# Side-chain chemistry at a minibinder interface with an Mrr domain protein

A surface that mixes exposed backbone, nonpolar side chains and charges poses a chemical problem: a binder must cover the oily parts without leaving buried polar groups unpaired. The target, a restriction endonuclease type IV Mrr domain-containing protein, presented such a site to an 87-residue minibinder. All structures and binding effects described here were computed, and none was measured.

Target sequence: MVNSRNKGAAFERFIVNKINNYFSSNNIDKRVKRNLDQYQEKGQADIYLDNFAIECKRYKAGSNMPRNNWWTQTLESAGDKYIPILIWKYDRQKIQCIVPAWLVSDVPRSNKITMMCPLTDLCENMDEILQKAHGC

Starting binder: RKKFRLYIEIDGGGEEISFMADVEFEEPDGDNGKISPDDEELVIDVFVKAIRQAKRNGLYEEVEELKAFLGSMFPDSERVKAVIASQ

Computed backbone of the complex, before any changes:
Amino acid sequence: MVNSRNKGAAFERFIVNKINNYFSSNNIDKRVKRNLDQYQEKGQADIYLDNFAIECKRYKAGSNMPRNNWWTQTLESAGDKYIPILIWKYDRQKIQCIVPAWLVSDVPRSNKITMMCPLTDLCENMDEILQKAHGC
Amino acid sequence: RKKFRLYIEIDGGGEEISFMADVEFEEPDGDNGKISPDDEELVIDVFVKAIRQAKRNGLYEEVEELKAFLGSMFPDSERVKAVIASQ
Repeated sequence: MVNSRNKGAAFERFIVNKINNYFSSNNIDKRVKRNLDQYQEKGQADIYLDNFAIECKRYKAGSNMPRNNWWTQTLESAGDKYIPILIWKYDRQKIQCIVPAWLVSDVPRSNKITMMCPLTDLCENMDEILQKAHGC
Repeated sequence: RKKFRLYIEIDGGGEEISFMADVEFEEPDGDNGKISPDDEELVIDVFVKAIRQAKRNGLYEEVEELKAFLGSMFPDSERVKAVIASQ
């Protein structure tokens, strides 16, 4: 219980650092930071990037699947204003993401149909994903 | 040559019910690819299960969204046409 909160904050910092390192390495003039208001106000995402709201989950043990209600929580945090992204890590597993399928494939725009992929694959396509996010 | 896992959640009245399939995308020029033909039946199966669950739970807007999405992915599939036409 206490370890889960500490792991959660450390994971959020790791994700922020990974995103910012990607931006720096690719000469992208963007920077993200943890949303500290998440501890004061309910319904907020852990990280905001442009029009994305990113929810992070860090747990010790799990299957190769996200837990029930994680995507619904991510949708609630994103609301109507943001595009939802869920990122999670179980011990000794790759960091995984769920994103709306329309961000990574040529399919209709819906946040209820999603694709799961490793974080590294998402980062390799970051420019295209950011471009699609503006093409509403 | 990218691999993704299709993931769909249906509201179960307090707990979500999840449906998934592992899929590969073909490597097209310029854009994210389309789902590999080898995975078509697996994807249709996942959507059929999700649609059935949404109908069971009275989530008819979600049924229509799932049907429209599936039809966009496989517009020439006779199986998909039948699924879309079903009540």

Each variant was made from, and compared with, the best binder so far, termed the baseline.

## The binder's strands and loops

L6K+M20T altered first-strand Leu6, which lay against target Met115, and second-strand Met20, which met target Met65. The pair decreased predicted affinity and was discarded. No reliable pose emerged; a charge beside nonpolar Met115 was a plausible cause, although neither mutation was isolated.

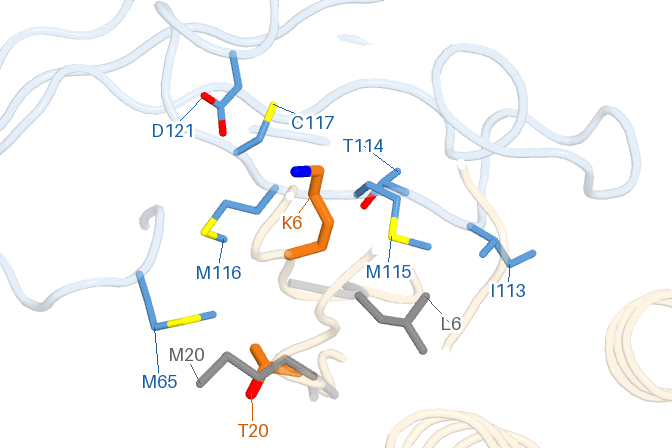
L6K+M20T overlaid on the baseline pose near target Met65 and Met115, with old side chains gray, new ones orange and target residues blue. These views use one predicted model apiece and draw its polar contacts as dashes; the description keeps to bonds found in a majority of the models.

D29N neutralized a loop aspartate that had no steady contact with the target. The modelled grip tightened, and this variant became the baseline. Asn29 also made no lasting contact, and binder Asn32 lost its packing against target Val104, so the contacts did not explain the gain.

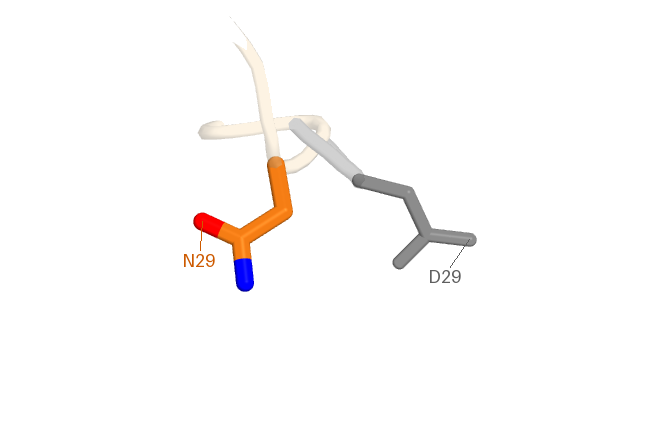
D29N, with no target residue close enough to be drawn.

M20G removed the side chain that rested on target Met65. The predicted verdict was steady, and the baseline stood. Gly20 made no persistent contact, suggesting that this packing was dispensable and that Leu6 had been the more sensitive position in L6K+M20T.

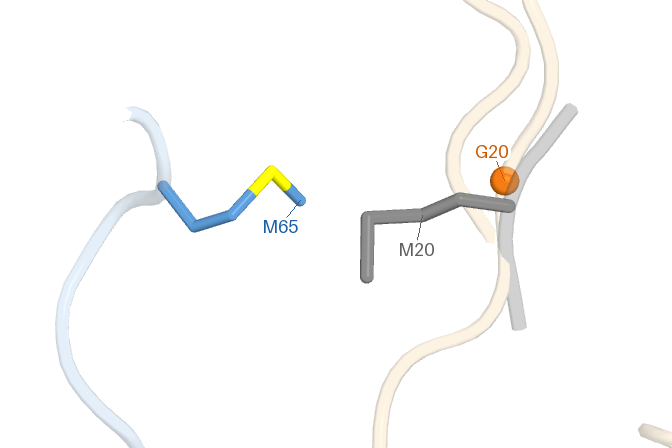
M20G beside target Met65.

## The first strand and second helix

K2P+S72A replaced Lys2, hydrogen-bonded to target Asn125, and helical Ser72, which touched target Pro108. Predicted affinity was essentially unaltered, and neither was kept. Pro2 only grazed target Asp121, while Ala72 still met Pro108, so neither the lysine's hydrogen bond nor the serine's hydroxyl seemed essential.

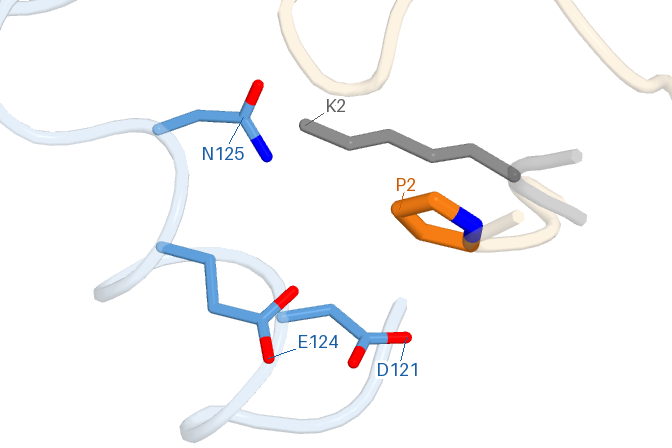
K2P near target Asp121, Glu124 and Asn125.

L66A+F69D changed two helical residues: Leu66, which brushed target Ile113, and Phe69, which covered target Val107, Pro108, Ser110 and Ile113. The computed grip loosened greatly, and the pair was dropped. No dependable pose remained. Removing nonpolar bulk while bringing a carboxylate to this largely hydrophobic loop was probably costly, but the two effects could not be separated.

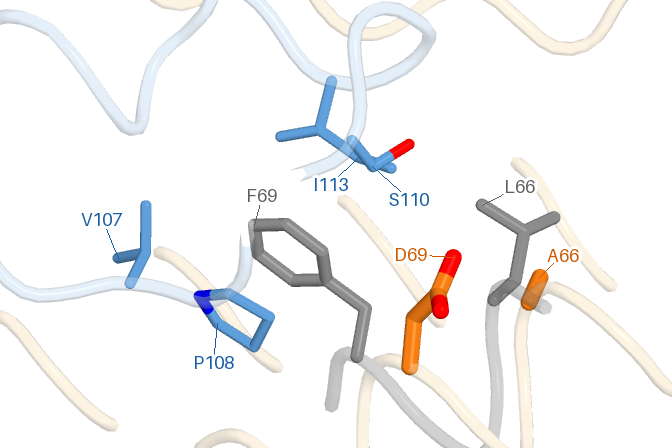
L66A+F69D overlaid on the baseline pose by target Val107, Pro108, Ser110 and Ile113.

L6M+E16T exchanged Leu6, against target Met115, and second-strand Glu16, hydrogen-bonded to target Thr72. Binding was predicted to hold steady, and the baseline was retained. Met6 reached target Ile113 as well as Met115, and Thr16 bonded to target Asn68 instead. Each replacement apparently preserved the nonpolar or polar character of its position.

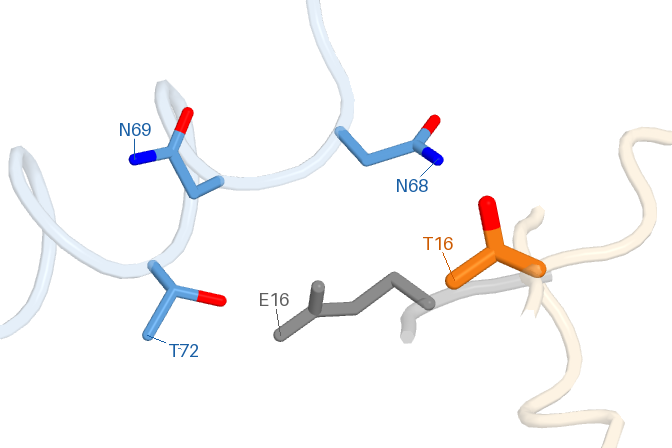
E16T near target Asn68, Asn69 and Thr72.

L6M+M73R combined the same mutation opposite target Met115 with replacement of helical Met73, which leaned on target Val107. Predicted affinity decreased sharply, and the variant was rejected. It yielded no trustworthy pose. Because L6M had been tolerated alongside E16T, suspicion fell on Arg73, whose charge would be poorly accommodated against valine.

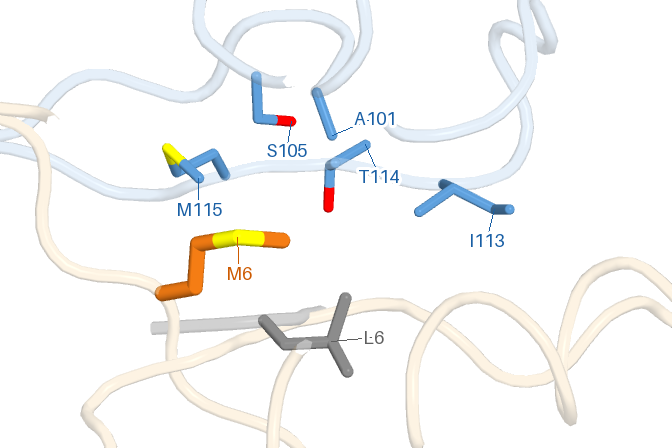
L6M near target Ile113, Thr114 and Met115.

## The paired strands and their flanks

F4Y+Y7R altered Phe4, seated on target Val104, Met115 and Cys117, and Tyr7, which contacted target Met65, Pro66 and Ile98 and bonded through its backbone to target Thr114. The modelled grip tightened greatly, and both mutations entered the baseline. Tyr4 kept the ring's contacts, while Arg7 retained Ile98 and the backbone bonds but left Met65 and Pro66. Binder Leu6 gained target Ile113, and binder Ser72 lost target Pro108. Closer seating of the strand might have contributed, but neither mutation could be credited alone.

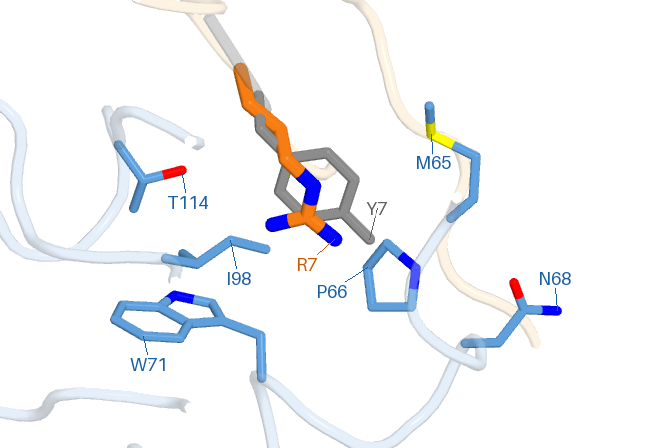
Y7R among target Met65, Pro66, Ile98 and Thr114.

Y4Q removed the aromatic ring from target Val104, Met115 and Cys117. The predicted verdict was much worse, and Tyr4 stayed. The complex could not be modelled with confidence. Since both phenylalanine and tyrosine had occupied this patch, it probably required a broad nonpolar face that glutamine lacked.

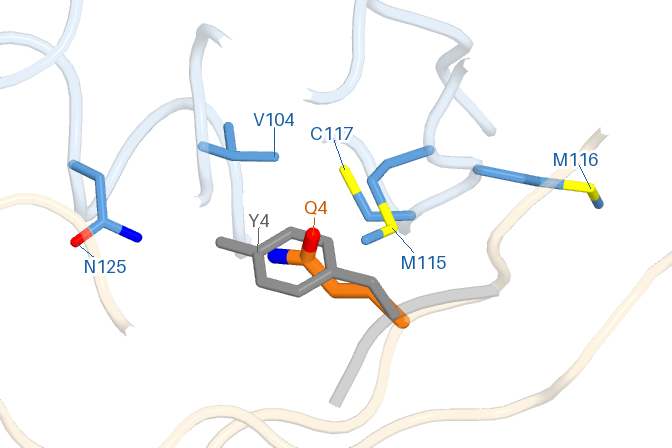
Y4Q near target Val104, Met115 and Cys117.

N32F+K34Y changed loop residues Asn32, which bonded to the backbone of target Leu103 and touched target Val104 and Ser105, and Lys34, which skimmed target Asp106. Computed affinity decreased greatly, and both were abandoned. Phe32 lay instead against target Glu128 and Lys132, Tyr34 still only skimmed Asp106, and binder Ser72 regained target Pro108. Trading a backbone hydrogen bond for a ring among charged residues may have been responsible, though Tyr34 could also have contributed.

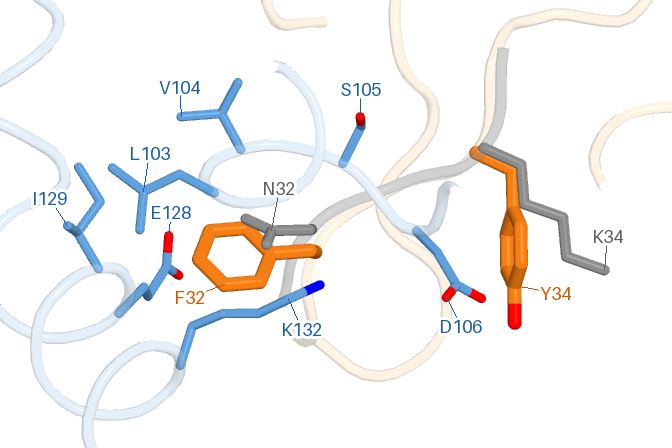
N32F+K34Y near target Leu103, Asp106, Glu128 and Lys132.

R5F+F25H replaced Arg5, which met target Met116 through packing and backbone pairing, and second-strand Phe25, which covered target Ser105 and Met115. The predicted grip neither tightened nor loosened, and the baseline stood. Phe5 preserved both interactions, as might be expected where pairing relies on the main chain. His25 hydrogen-bonded to Ser105 and the backbone of target Val104, perhaps offsetting its lost packing. Binder Met20 and Ser72 picked up target Met116 and Pro108, respectively.

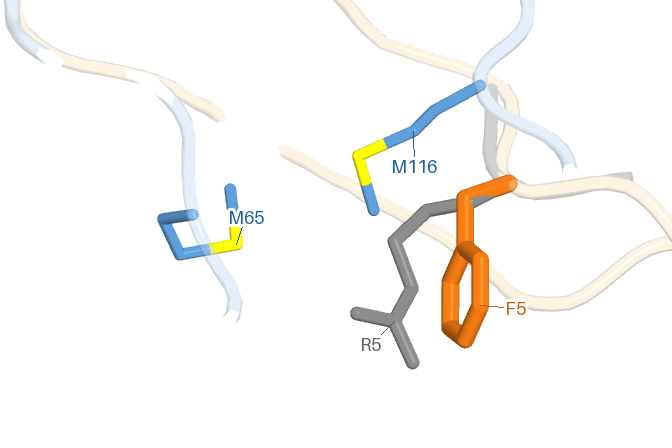
R5F beside target Met65 and Met116.

F25L+E62D shortened Phe25, on target Ser105 and Met115, and helical Glu62, salt-bridged to target Lys112. Predicted binding improved greatly, and this became the baseline. Leu25 kept only Ser105, and Asp62 preserved the bridge. Elsewhere, binder Arg7 added a hydrogen bond to target Thr114, while binder Leu66 and Ser72 settled against target Ile113 and Pro108, respectively. The smaller side chains may have allowed a closer fit, though their shares were unresolved.

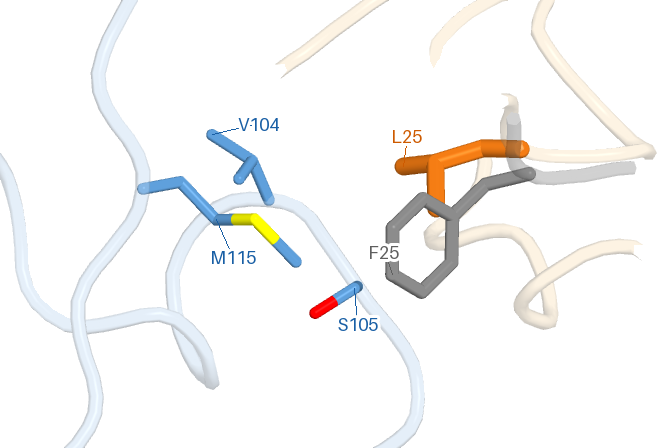
F25L near target Val104, Ser105 and Met115.

L6S put a small hydroxyl-bearing residue where Leu6 spanned target Ile113 and Met115. Predicted affinity fell steeply, and leucine was retained. No credible pose was obtained. Together with the lysine and methionine variants, this suggested a need for a sizeable hydrophobic side chain.

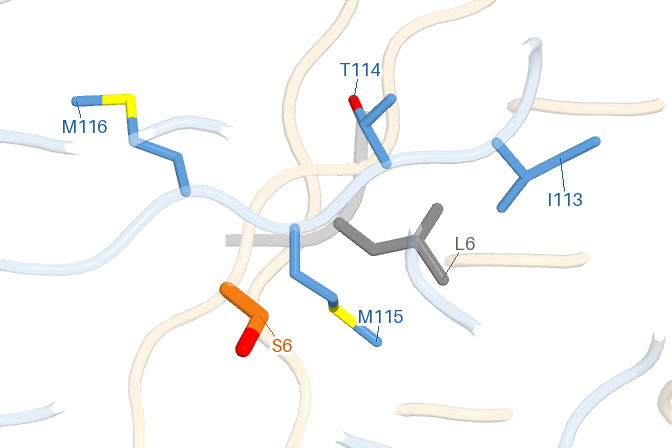
L6S overlaid on the baseline pose near target Ile113 and Met115.

## The target's loop and strand edge

K2R+F69N replaced Lys2, which touched and hydrogen-bonded to target Asn125, and Phe69, spread over target Val107, Pro108, Ser110 and Ile113. The modelled grip was about the same, and neither was adopted. Arg2 kept Asn125 and added a salt bridge to target Glu128. Asn69 retained Pro108 and Ile113, while binder Met73 took over from Ser72 against Pro108. The ring therefore seemed replaceable, at least with Arg2 present, which pointed to the charge or the missing leucine in L66A+F69D.

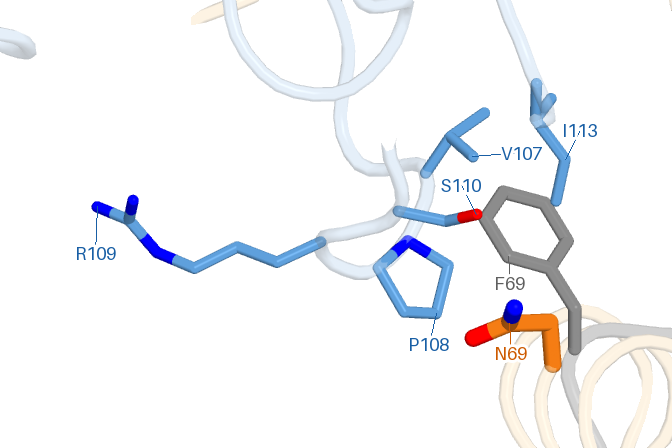
F69N near target Val107, Pro108, Ser110 and Ile113.

Y4F+R7Y restored the starting residues where Tyr4 covered target Val104, Met115 and Cys117 and Arg7 engaged target Ile98 and Thr114. The predicted verdict was worse, and the baseline stayed. Phe4 kept the same partners; Tyr7 held Ile98 and reached target Met65 and Met116, but retained only its backbone bonds to Thr114. Binder Lys2 exchanged its bond to target Asn125 for a bridge to target Glu124, and binder Leu6 and Asn32 lost target Ile113 and Val104, respectively. This again suggested that Tyr4 and Arg7 together seated the strand better.

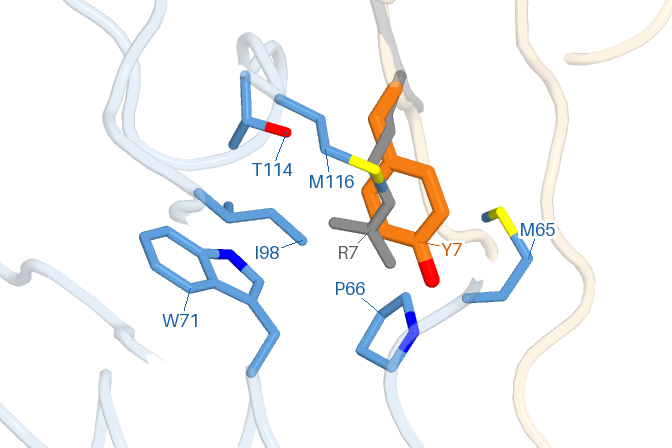
R7Y among target Met65, Ile98, Thr114 and Met116.

R7V+D31K changed Arg7, against target Ile98 and Thr114, and loop residue Asp31, which scarcely reached target Glu128. Computed affinity was essentially unaltered, and neither was carried forward. Val7 kept the backbone bonds and touched target Met65, Lys31 remained marginal, and binder Lys2 gained a bridge to target Glu124. Arginine's side-chain hydrogen bond thus appeared dispensable in this combination.

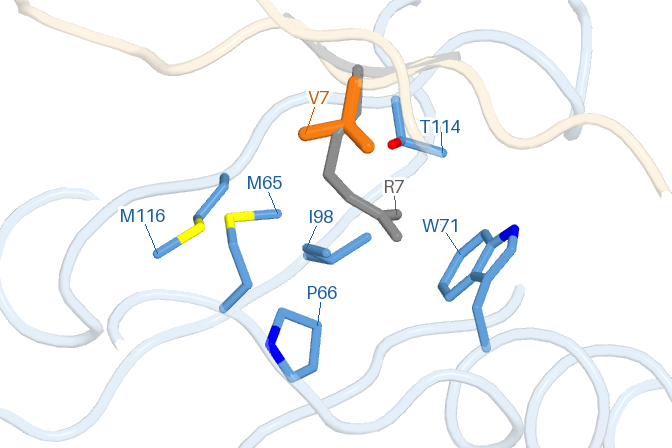
R7V among target Met65, Ile98 and Thr114.

## The assembled interface

The best design carried F4Y, Y7R, F25L, D29N and E62D. It was predicted to bind far better than the starting binder, with a confidently modelled interface.

Final binder: RKKYRLRIEIDGGGEEISFMADVELEEPNGDNGKISPDDEELVIDVFVKAIRQAKRNGLYEDVEELKAFLGSMFPDSERVKAVIASQ

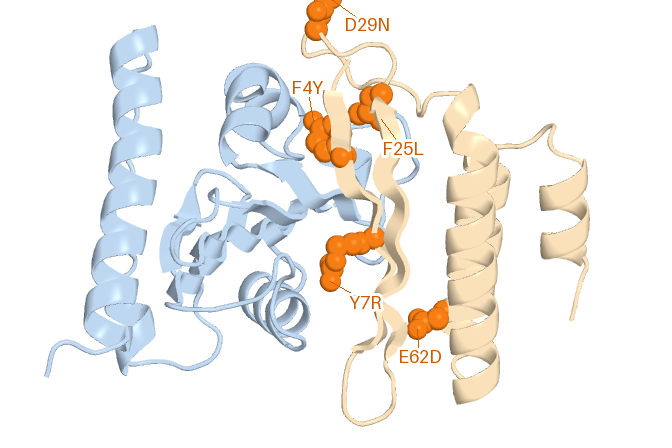
The final complex, with the target pale blue, the binder pale orange and side chains differing from the start as orange spheres.

The predictions favored a binder strand paired through positions 5 and 7 with the backbone of target Met116 and Thr114, with an aromatic residue at position 4 over target Val104, Met115 and Cys117, and leucine or methionine at position 6 against target Ile113 and Met115. Side chains at 5 and 7 could vary, although Tyr4 with Arg7 was preferred to the starting pair. Beside the strand, the models favored nonpolar helical residues at 66 and 73 against target Ile113 and Val107, an uncharged residue at 69, and Leu25 together with Asp62, the latter bridging to target Lys112. In the binder's loop they favored Asn29, and Asn32 bonded to target backbone.

The changes predicted to be unfavorable were glutamine at 4 and serine at 6 and, less certainly because they came in pairs, charges at 6, 69 or 73, alanine at 66 and aromatic rings at 32 and 34.